Antibody design against a YHS domain-containing protein

The target is a YHS domain-containing protein from Alphaproteobacteria: MKLYVLITALLGLTLFTPSYAAADEKPIYTSWRNNIAVGGYDTVSFFVGTPQLGKSEFSAQYKGATWHFQTEANRDLFLANPTAFAPQYGGYCAWAIARGKLAKGSPKHWYVENGRLYLNFNDRIRDRWLADKESFIEMADERWPDILE

The starting antibody Fv, with its heavy (H:) and light (L:) chains each numbered sequentially, is: VH: EVQLQESGPSLVKPSQTLSLTCSVTGDSVSSNRGSWIRKFPGNKLEYMGYINYNGSISYHPSLKSRISITRDTSKNQHYLQLSSVTTEDTATYYCANRKEEYWGEGTLVTVSA VL: DIVLTQSPATLSVTPGDSVSLSCRASQSVDDFLHWYQQKSHESPRLLIKYASQSISGIPSRFSGSGSGTDFTLSINSVETEDFGMYFCQQRYDITKTFGGGTKLEIK

In silico complex, binder last:
Amino acid sequence: MKLYVLITALLGLTLFTPSYAAADEKPIYTSWRNNIAVGGYDTVSFFVGTPQLGKSEFSAQYKGATWHFQTEANRDLFLANPTAFAPQYGGYCAWAIARGKLAKGSPKHWYVENGRLYLNFNDRIRDRWLADKESFIEMADERWPDILE
Amino acid sequence: EVQLQESGPSLVKPSQTLSLTCSVTGDSVSSNRGSWIRKFPGNKLEYMGYINYNGSISYHPSLKSRISITRDTSKNQHYLQLSSVTTEDTATYYCANRKEEYWGEGTLVTVSA
Amino acid sequence: DIVLTQSPATLSVTPGDSVSLSCRASQSVDDFLHWYQQKSHESPRLLIKYASQSISGIPSRFSGSGSGTDFTLSINSVETEDFGMYFCQQRYDITKTFGGGTKLEIK
């Protein structure tokens, strides 16, 4: 009787599972270590071709993530129109989204086309993505943002 | 509830521009894809193209030289323009959103001299 | 262009029958295959996305399967409101081609 109660209490802990599996995936990719978008890079700086790390003193909140900027001016540009400067697919790997997977997008493996910023996991994946980018963009656009559910 | 309604002329002369409006209620065109699909006589469906939530566009290659899809987020509408129409453009035109989860009622457009 | 071939062109059944509708792609479209229903005088209605994913508000008797080139829409225990046209659509490339349709009609 007492032994079964103790075992049931421990098994009851396993029956009381957290509902983490029911939650949608984050709309903005951030490291498991922090909640900072794009690895702390100033997302506006990609559009002038010289990606730069942002500073915590120039920050914003957007879609549940913290965004850092090199200057107050860049932060204000972002806040005025976040969709113009935020990476496509929340900053997840663009190639992976096209293939139905969520993976890290790295600010070091970026590409800007038609005013839109794309991130990929590494150089090999970015080069693969670039080789057929119109198809991968179309495939990813079909899955995003539904893939987060 | 999301509702879409097409509006525009039912008769267009050859060589003119066909212009249609999709009015959306219960959803925002700035947050969701707006698309156009047409159904020809004989039950053939053709995906014409879309304007995505972020303003990017995608057109069927056979229509790329003649098609324009735009939107007005303040009116919650998206639009189709198809230039240089011929009788082969006679079809029922549908607008849709959320990657075709919701469709308008469709509007028959006849191209005839 | 990607061609979708639907078969049969017409399927005559009695309510209560279970049926399968086929869609075959001329090349792999992975799981980028959607199914639509269109009844007389109605707009198309999305039934299944990504080959097998259910849509809220669609009866559970509708299910989809397949990947690559061969896809199936299954209807368990057909009801009278199910008669009409069924179309598959690939969404793998920008043409987003539809199949020619299968007419499901009462026997």

All structures here are computer models, and all effects on binding are predicted from them rather than measured.

Problem: Is L:F32L/L:K96Q likely to harm binding?

Solution: Yes, it is predicted to be very harmful. In the starting design, our first baseline, L:Phe32 in CDR-L1 rests against the target's helical Met139, Glu142 and Arg143, while L:Lys96 in CDR-L3 forms salt bridges with Glu138 and Glu142. The variant cannot be placed reliably on the target. Losing a positive charge beside those glutamates is a plausible cause, but the changes are not separated.

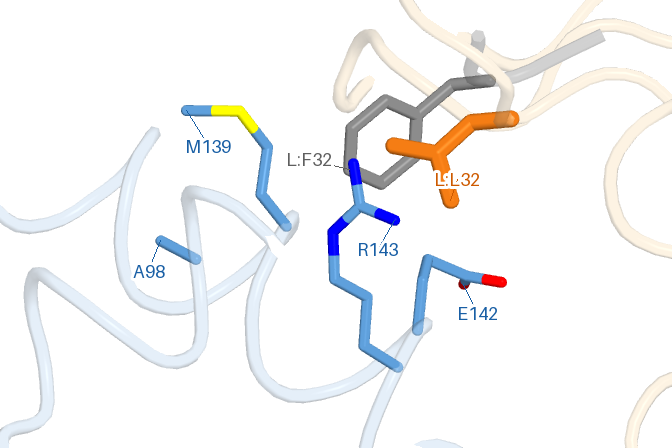
L:F32L beside target Met139, Glu142 and Arg143, with the old side chain gray, the new one orange and target residues blue. In every panel, a dashed line is a polar contact in that particular model; the description keeps to bonds found in a majority of the models.

Problem: Is the H:N54S variant a better binder than the baseline?

Solution: No, it is predicted to be poorer. H:Asn54 in CDR-H2 hydrogen-bonds to the target's Gln88 and makes a backbone hydrogen bond with Arg116. The shorter serine keeps no consistent contact, and neighboring H:Tyr53 comes off target Trp144. The amide's reach probably helps hold this loop in place.

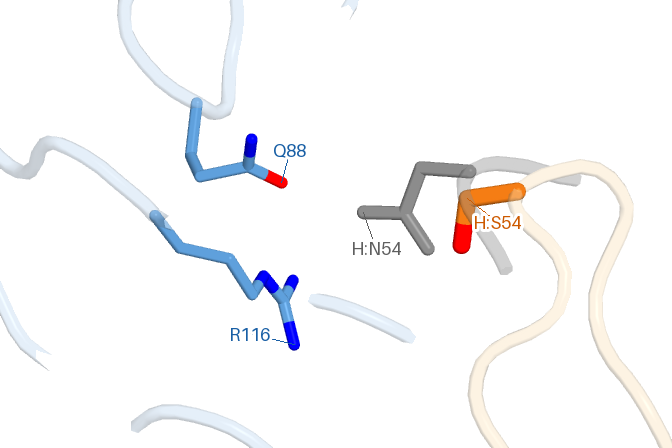
H:N54S with target Gln88 and Arg116.

Problem: How does L:F32D/L:K96H rate as a change to binding?

Solution: Very harmful, most likely. Again the model finds no dependable binding arrangement. Aspartate puts a negative charge where the phenyl ring met target Met139 and Glu142, and mostly neutral histidine is a poor substitute for lysine in salt bridges. Either could be responsible.

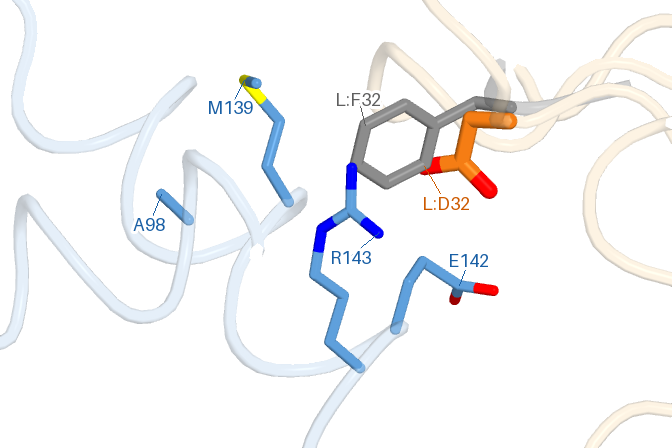
L:F32D overlaid on the baseline pose, with target Met139, Glu142 and Arg143.

Problem: Does L:F32M undermine what the baseline does well?

Solution: No, it is predicted to build on it. L:Met32 keeps the ring's contacts with target Glu142 and Arg143, though not Met139 in this model. Elsewhere, H:Ser58 gains a hydrogen bond to Glu138 and H:Tyr53 leaves Trp144. A flexible hydrophobic side chain may let the antibody settle more comfortably against the helix. This variant becomes the baseline.

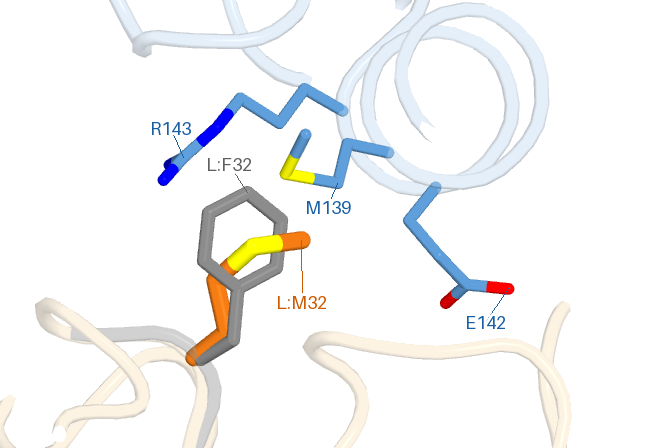
L:F32M with target Met139, Glu142 and Arg143, the earlier binder overlaid on the variant's pose.

Problem: Is binding preserved, improved or reduced after H:G55A?

Solution: Preserved, according to the prediction. Glycine and alanine at this CDR-H2 position both only graze the target's Arg116, which lies on a strand. The extra methyl group seems to fit without adding anything, so the baseline keeps glycine.

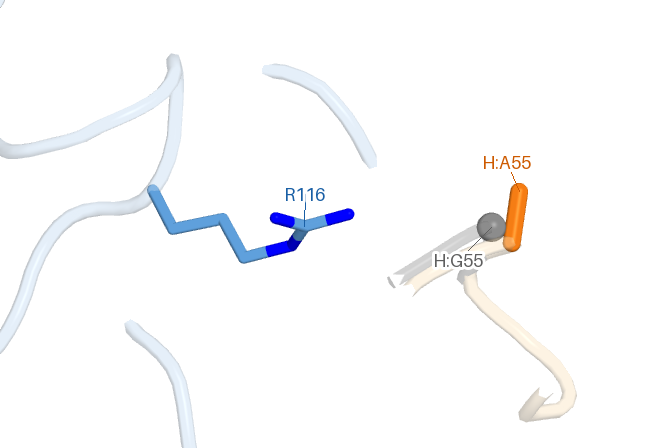
H:G55A beside target Arg116.

Problem: Is H:N52L likely to harm binding?

Solution: Yes, the predicted harm is large. H:Asn52 in CDR-H2 only brushes target Asp141, and leucine brushes both Asp141 and Arg116. However, H:Asn54 loses its hydrogen bond to Gln88. The small polar residue may support the loop's shape in a way leucine cannot, so a residue with little direct contact can still matter.

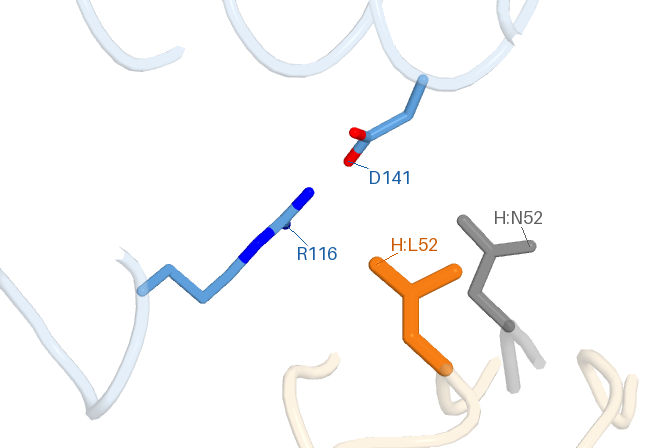
H:N52L with target Arg116 and Asp141.

Problem: Does L:Y92K make a better binder than the baseline?

Solution: Yes, it is predicted to be the better binder. L:Tyr92 in CDR-L3 lies against target Met139, and lysine keeps that contact, presumably through its long hydrocarbon stem. It also brings a positive charge close to target Arg99, which would normally be unfavorable. The contacts do not explain the gain, but L:Lys92 joins the baseline.

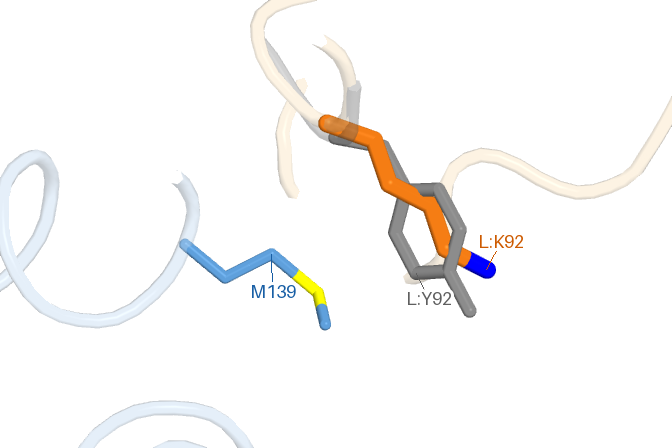
L:Y92K beside target Met139.

Problem: How does L:M32L/L:I94P rate as a change to binding?

Solution: Beneficial, most likely. In the current baseline, L:Met32 touches target Met139, Glu142 and Arg143, and leucine retains Met139 and Arg143. In CDR-L3, proline takes over isoleucine's contact with Glu138. Meanwhile L:Tyr50 in CDR-L2 shifts from Arg143 to lie against Asp146 and hydrogen-bond with it.

Proline may stiffen its loop and leucine may fit more snugly, but neither can be credited alone. Both are carried forward. Leucine's acceptance here also points to L:K96Q as the trouble in the first variant, although the surrounding sequence now differs.

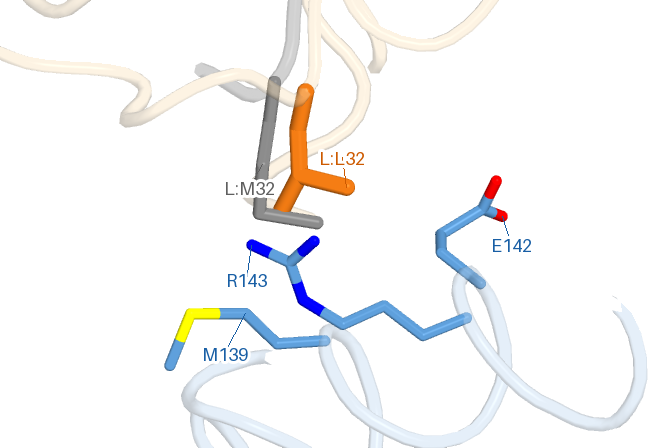
L:M32L with target Met139, Glu142 and Arg143.

Problem: Does H:K99P/L:K92M undermine what the baseline does well?

Solution: Yes, severely, by prediction. H:Lys99 in CDR-H3 hydrogen-bonds to the backbone of target Asp141, Glu142 and Trp144, leans on Glu142 and forms a salt bridge with Asp146. Proline, short and unable to donate hydrogen bonds, keeps none of this. L:Met92 still touches Met139 and removes the like charge near Arg99, so the heavy-chain change is the likelier cause, though it is not isolated.

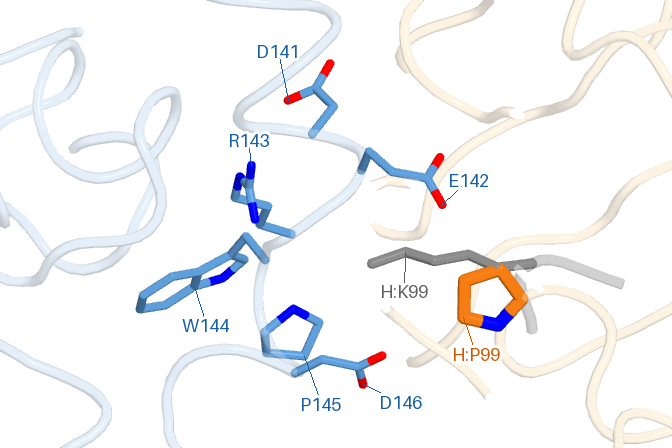
H:K99P with the target stretch from Asp141 to Asp146.

Problem: Is binding preserved, improved or reduced after H:R33A/L:R91D?

Solution: Greatly reduced, the model predicts. H:Arg33 in CDR-H1 and L:Arg91 in CDR-L3 both form salt bridges with target Glu142, and H:Arg33 also hydrogen-bonds to the backbone of Asp141. In the variant, the antibody adopts a different pose, with H:Ala33 disengaged and L:Asp91 pairing with target Arg128. Removing one positive charge and reversing the other probably spoils the pocket for Glu142, and the new salt bridge does not compensate.

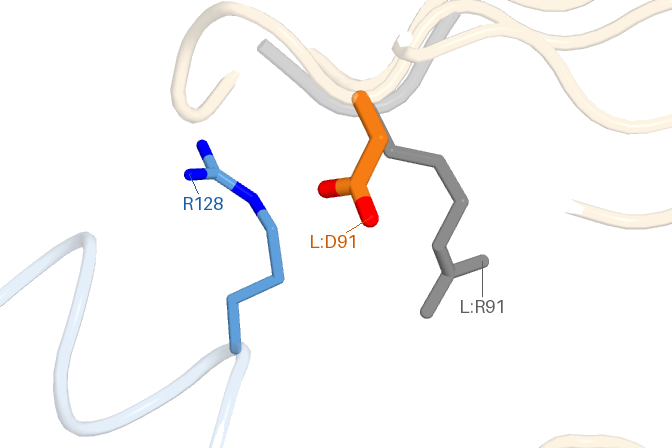
L:R91D with target Arg128, the earlier binder overlaid on the variant's pose.

Problem: Is L:D30E likely to harm binding?

Solution: No, it is likely neutral. L:Asp30 in CDR-L1 forms a salt bridge with target Arg99. The longer glutamate keeps it and also reaches Arg143, while L:Lys92 no longer sits close to Arg99. These apparent gains bring no clear benefit, perhaps because Arg143 already has a partner in L:Asp31. The baseline keeps aspartate.

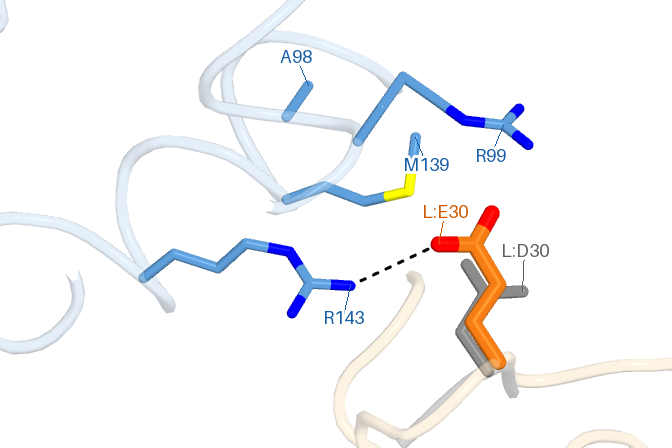
L:D30E with target Arg99 and Arg143.

Problem: Is the H:K99R variant a better binder than the baseline?

Solution: No, it is predicted to bind less well. Arginine retains the contact with target Glu142, the salt bridge to Asp146 and the hydrogen bond to the Trp144 backbone, but loses the bonds to the Asp141 and Glu142 backbone. Even L:Lys92 moving away from Arg99 does not offset this. Lysine's compact ammonium group seems to fit among these carbonyls better than a broad, flat guanidinium group.

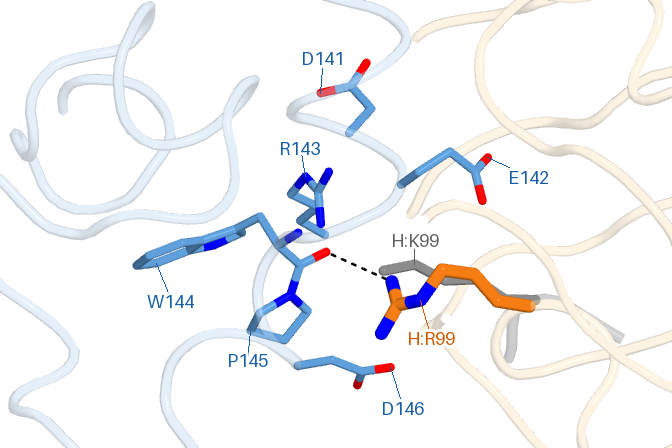
H:K99R with target Asp141, Glu142, Trp144 and Asp146.

Problem: How does H:Y50T rate as a change to binding?

Solution: Very harmful, most likely. In the baseline, H:Tyr50 in CDR-H2 makes only light contact with target Glu138, Asp141 and Glu142. Threonine falls short of them, L:Pro94 loses its contact with Glu138, and L:Lys92 is no longer near Arg99. The ring may fill space and brace the neighboring CDR-L3, which would explain such a large effect.

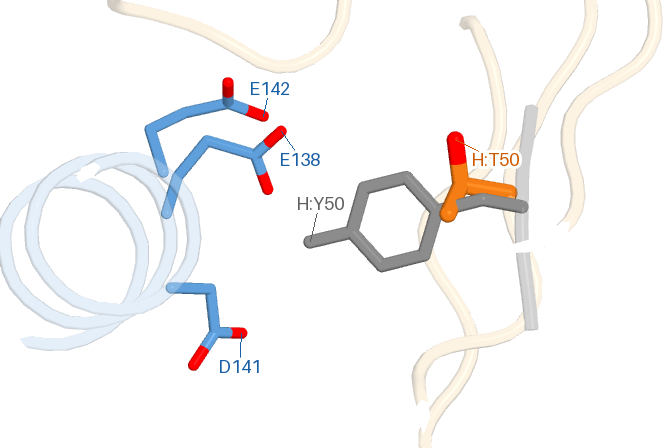
H:Y50T with target Glu138, Asp141 and Glu142.

Problem: Does H:S56E/L:L32V undermine what the baseline does well?

Solution: Yes, the predicted loss is large. H:Ser56 in CDR-H2 only skims target Arg116 and Asp141, whereas glutamate lies against Arg116 and forms a salt bridge with it. But H:Asn54 loses its bonds to Gln88 and Arg116. The shorter L:Val32 keeps Met139 and loses Arg143, and L:Tyr50 gives up its hydrogen bond to the Glu142 backbone.

New contacts from H:Tyr53 to Trp144 and from L:Tyr50 to Arg143 do not make up the difference. With disturbances around both changes, either may be to blame.

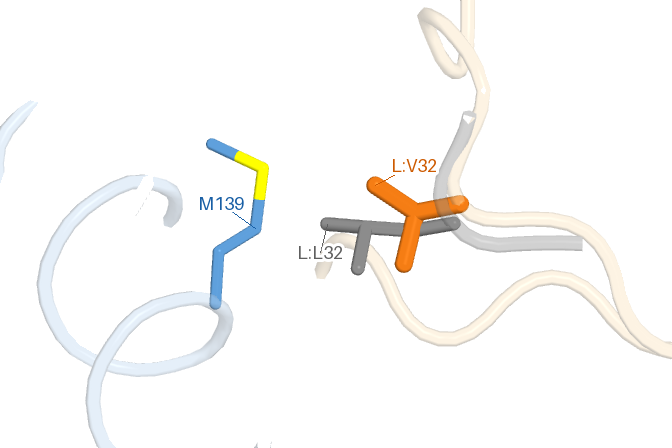
L:L32V with target Met139, the earlier binder overlaid on the variant's pose.

Problem: Is binding preserved, improved or reduced after L:L32W?

Solution: Sharply reduced, in the prediction. Tryptophan keeps leucine's contacts with target Met139 and Arg143 and adds Glu142. However, L:Asp30 loses its salt bridge to Arg99, and L:Tyr50 moves back to Arg143, giving up Asp146. The bulky indole probably crowds its neighbors away from their partners.

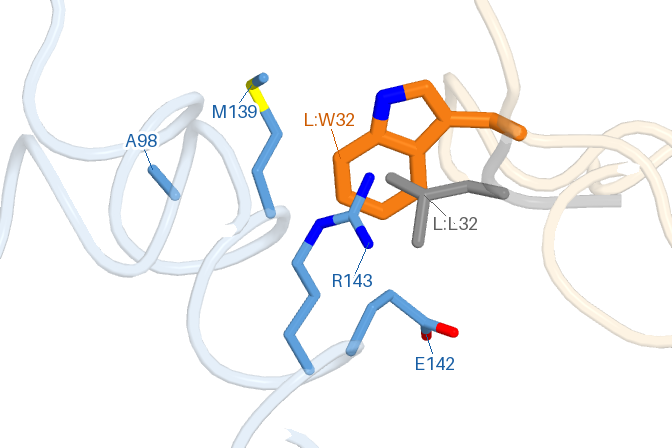
L:L32W with target Met139, Glu142 and Arg143.

The best design overall carries L:F32L/L:Y92K/L:I94P, with the heavy chain unchanged. It has a confidently modelled interface and is predicted to bind far better than the start: VH: EVQLQESGPSLVKPSQTLSLTCSVTGDSVSSNRGSWIRKFPGNKLEYMGYINYNGSISYHPSLKSRISITRDTSKNQHYLQLSSVTTEDTATYYCANRKEEYWGEGTLVTVSA VL: DIVLTQSPATLSVTPGDSVSLSCRASQSVDDLLHWYQQKSHESPRLLIKYASQSISGIPSRFSGSGSGTDFTLSINSVETEDFGMYFCQQRKDPTKTFGGGTKLEIK

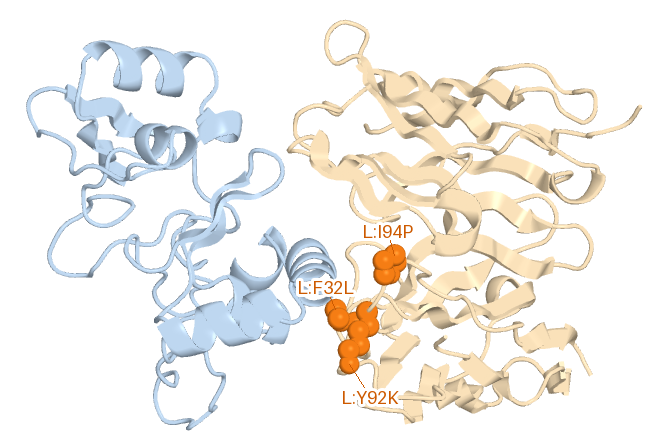
The final complex, with the target pale blue, the binder pale orange and side chains that differ from the start shown as orange spheres.

The predictions favor a binder that meets the target's acidic stretch from Glu138 to Asp146 with well-placed positive charges. H:Arg33, L:Arg91 and L:Lys96 surround Glu142, with L:Lys96 also reaching Glu138, and every variant that replaces any of them fares badly, though always with a second change present. At H:99, lysine is preferred even over arginine, apparently for its fit to the target's backbone. On the basic flank, acidic side chains at L:30 and L:31 pair with Arg99 and Arg143, and either aspartate or glutamate serves at L:30.

Against Met139 and Arg143, the models favor a medium-sized hydrophobic residue at L:32, such as leucine or methionine. Lysine suits L:92, and proline at L:94 works alongside L:Leu32. L:Tyr50 supplies hydrogen bonds to Asp146 and the Glu142 backbone, while CDR-H2 does best keeping its tyrosine at H:50 and asparagines at H:52 and H:54.

The predictions argue against removing positive charge near Glu142, putting tryptophan at L:32, shrinking H:Tyr50, and adding contacts at the expense of those that neighboring residues already make.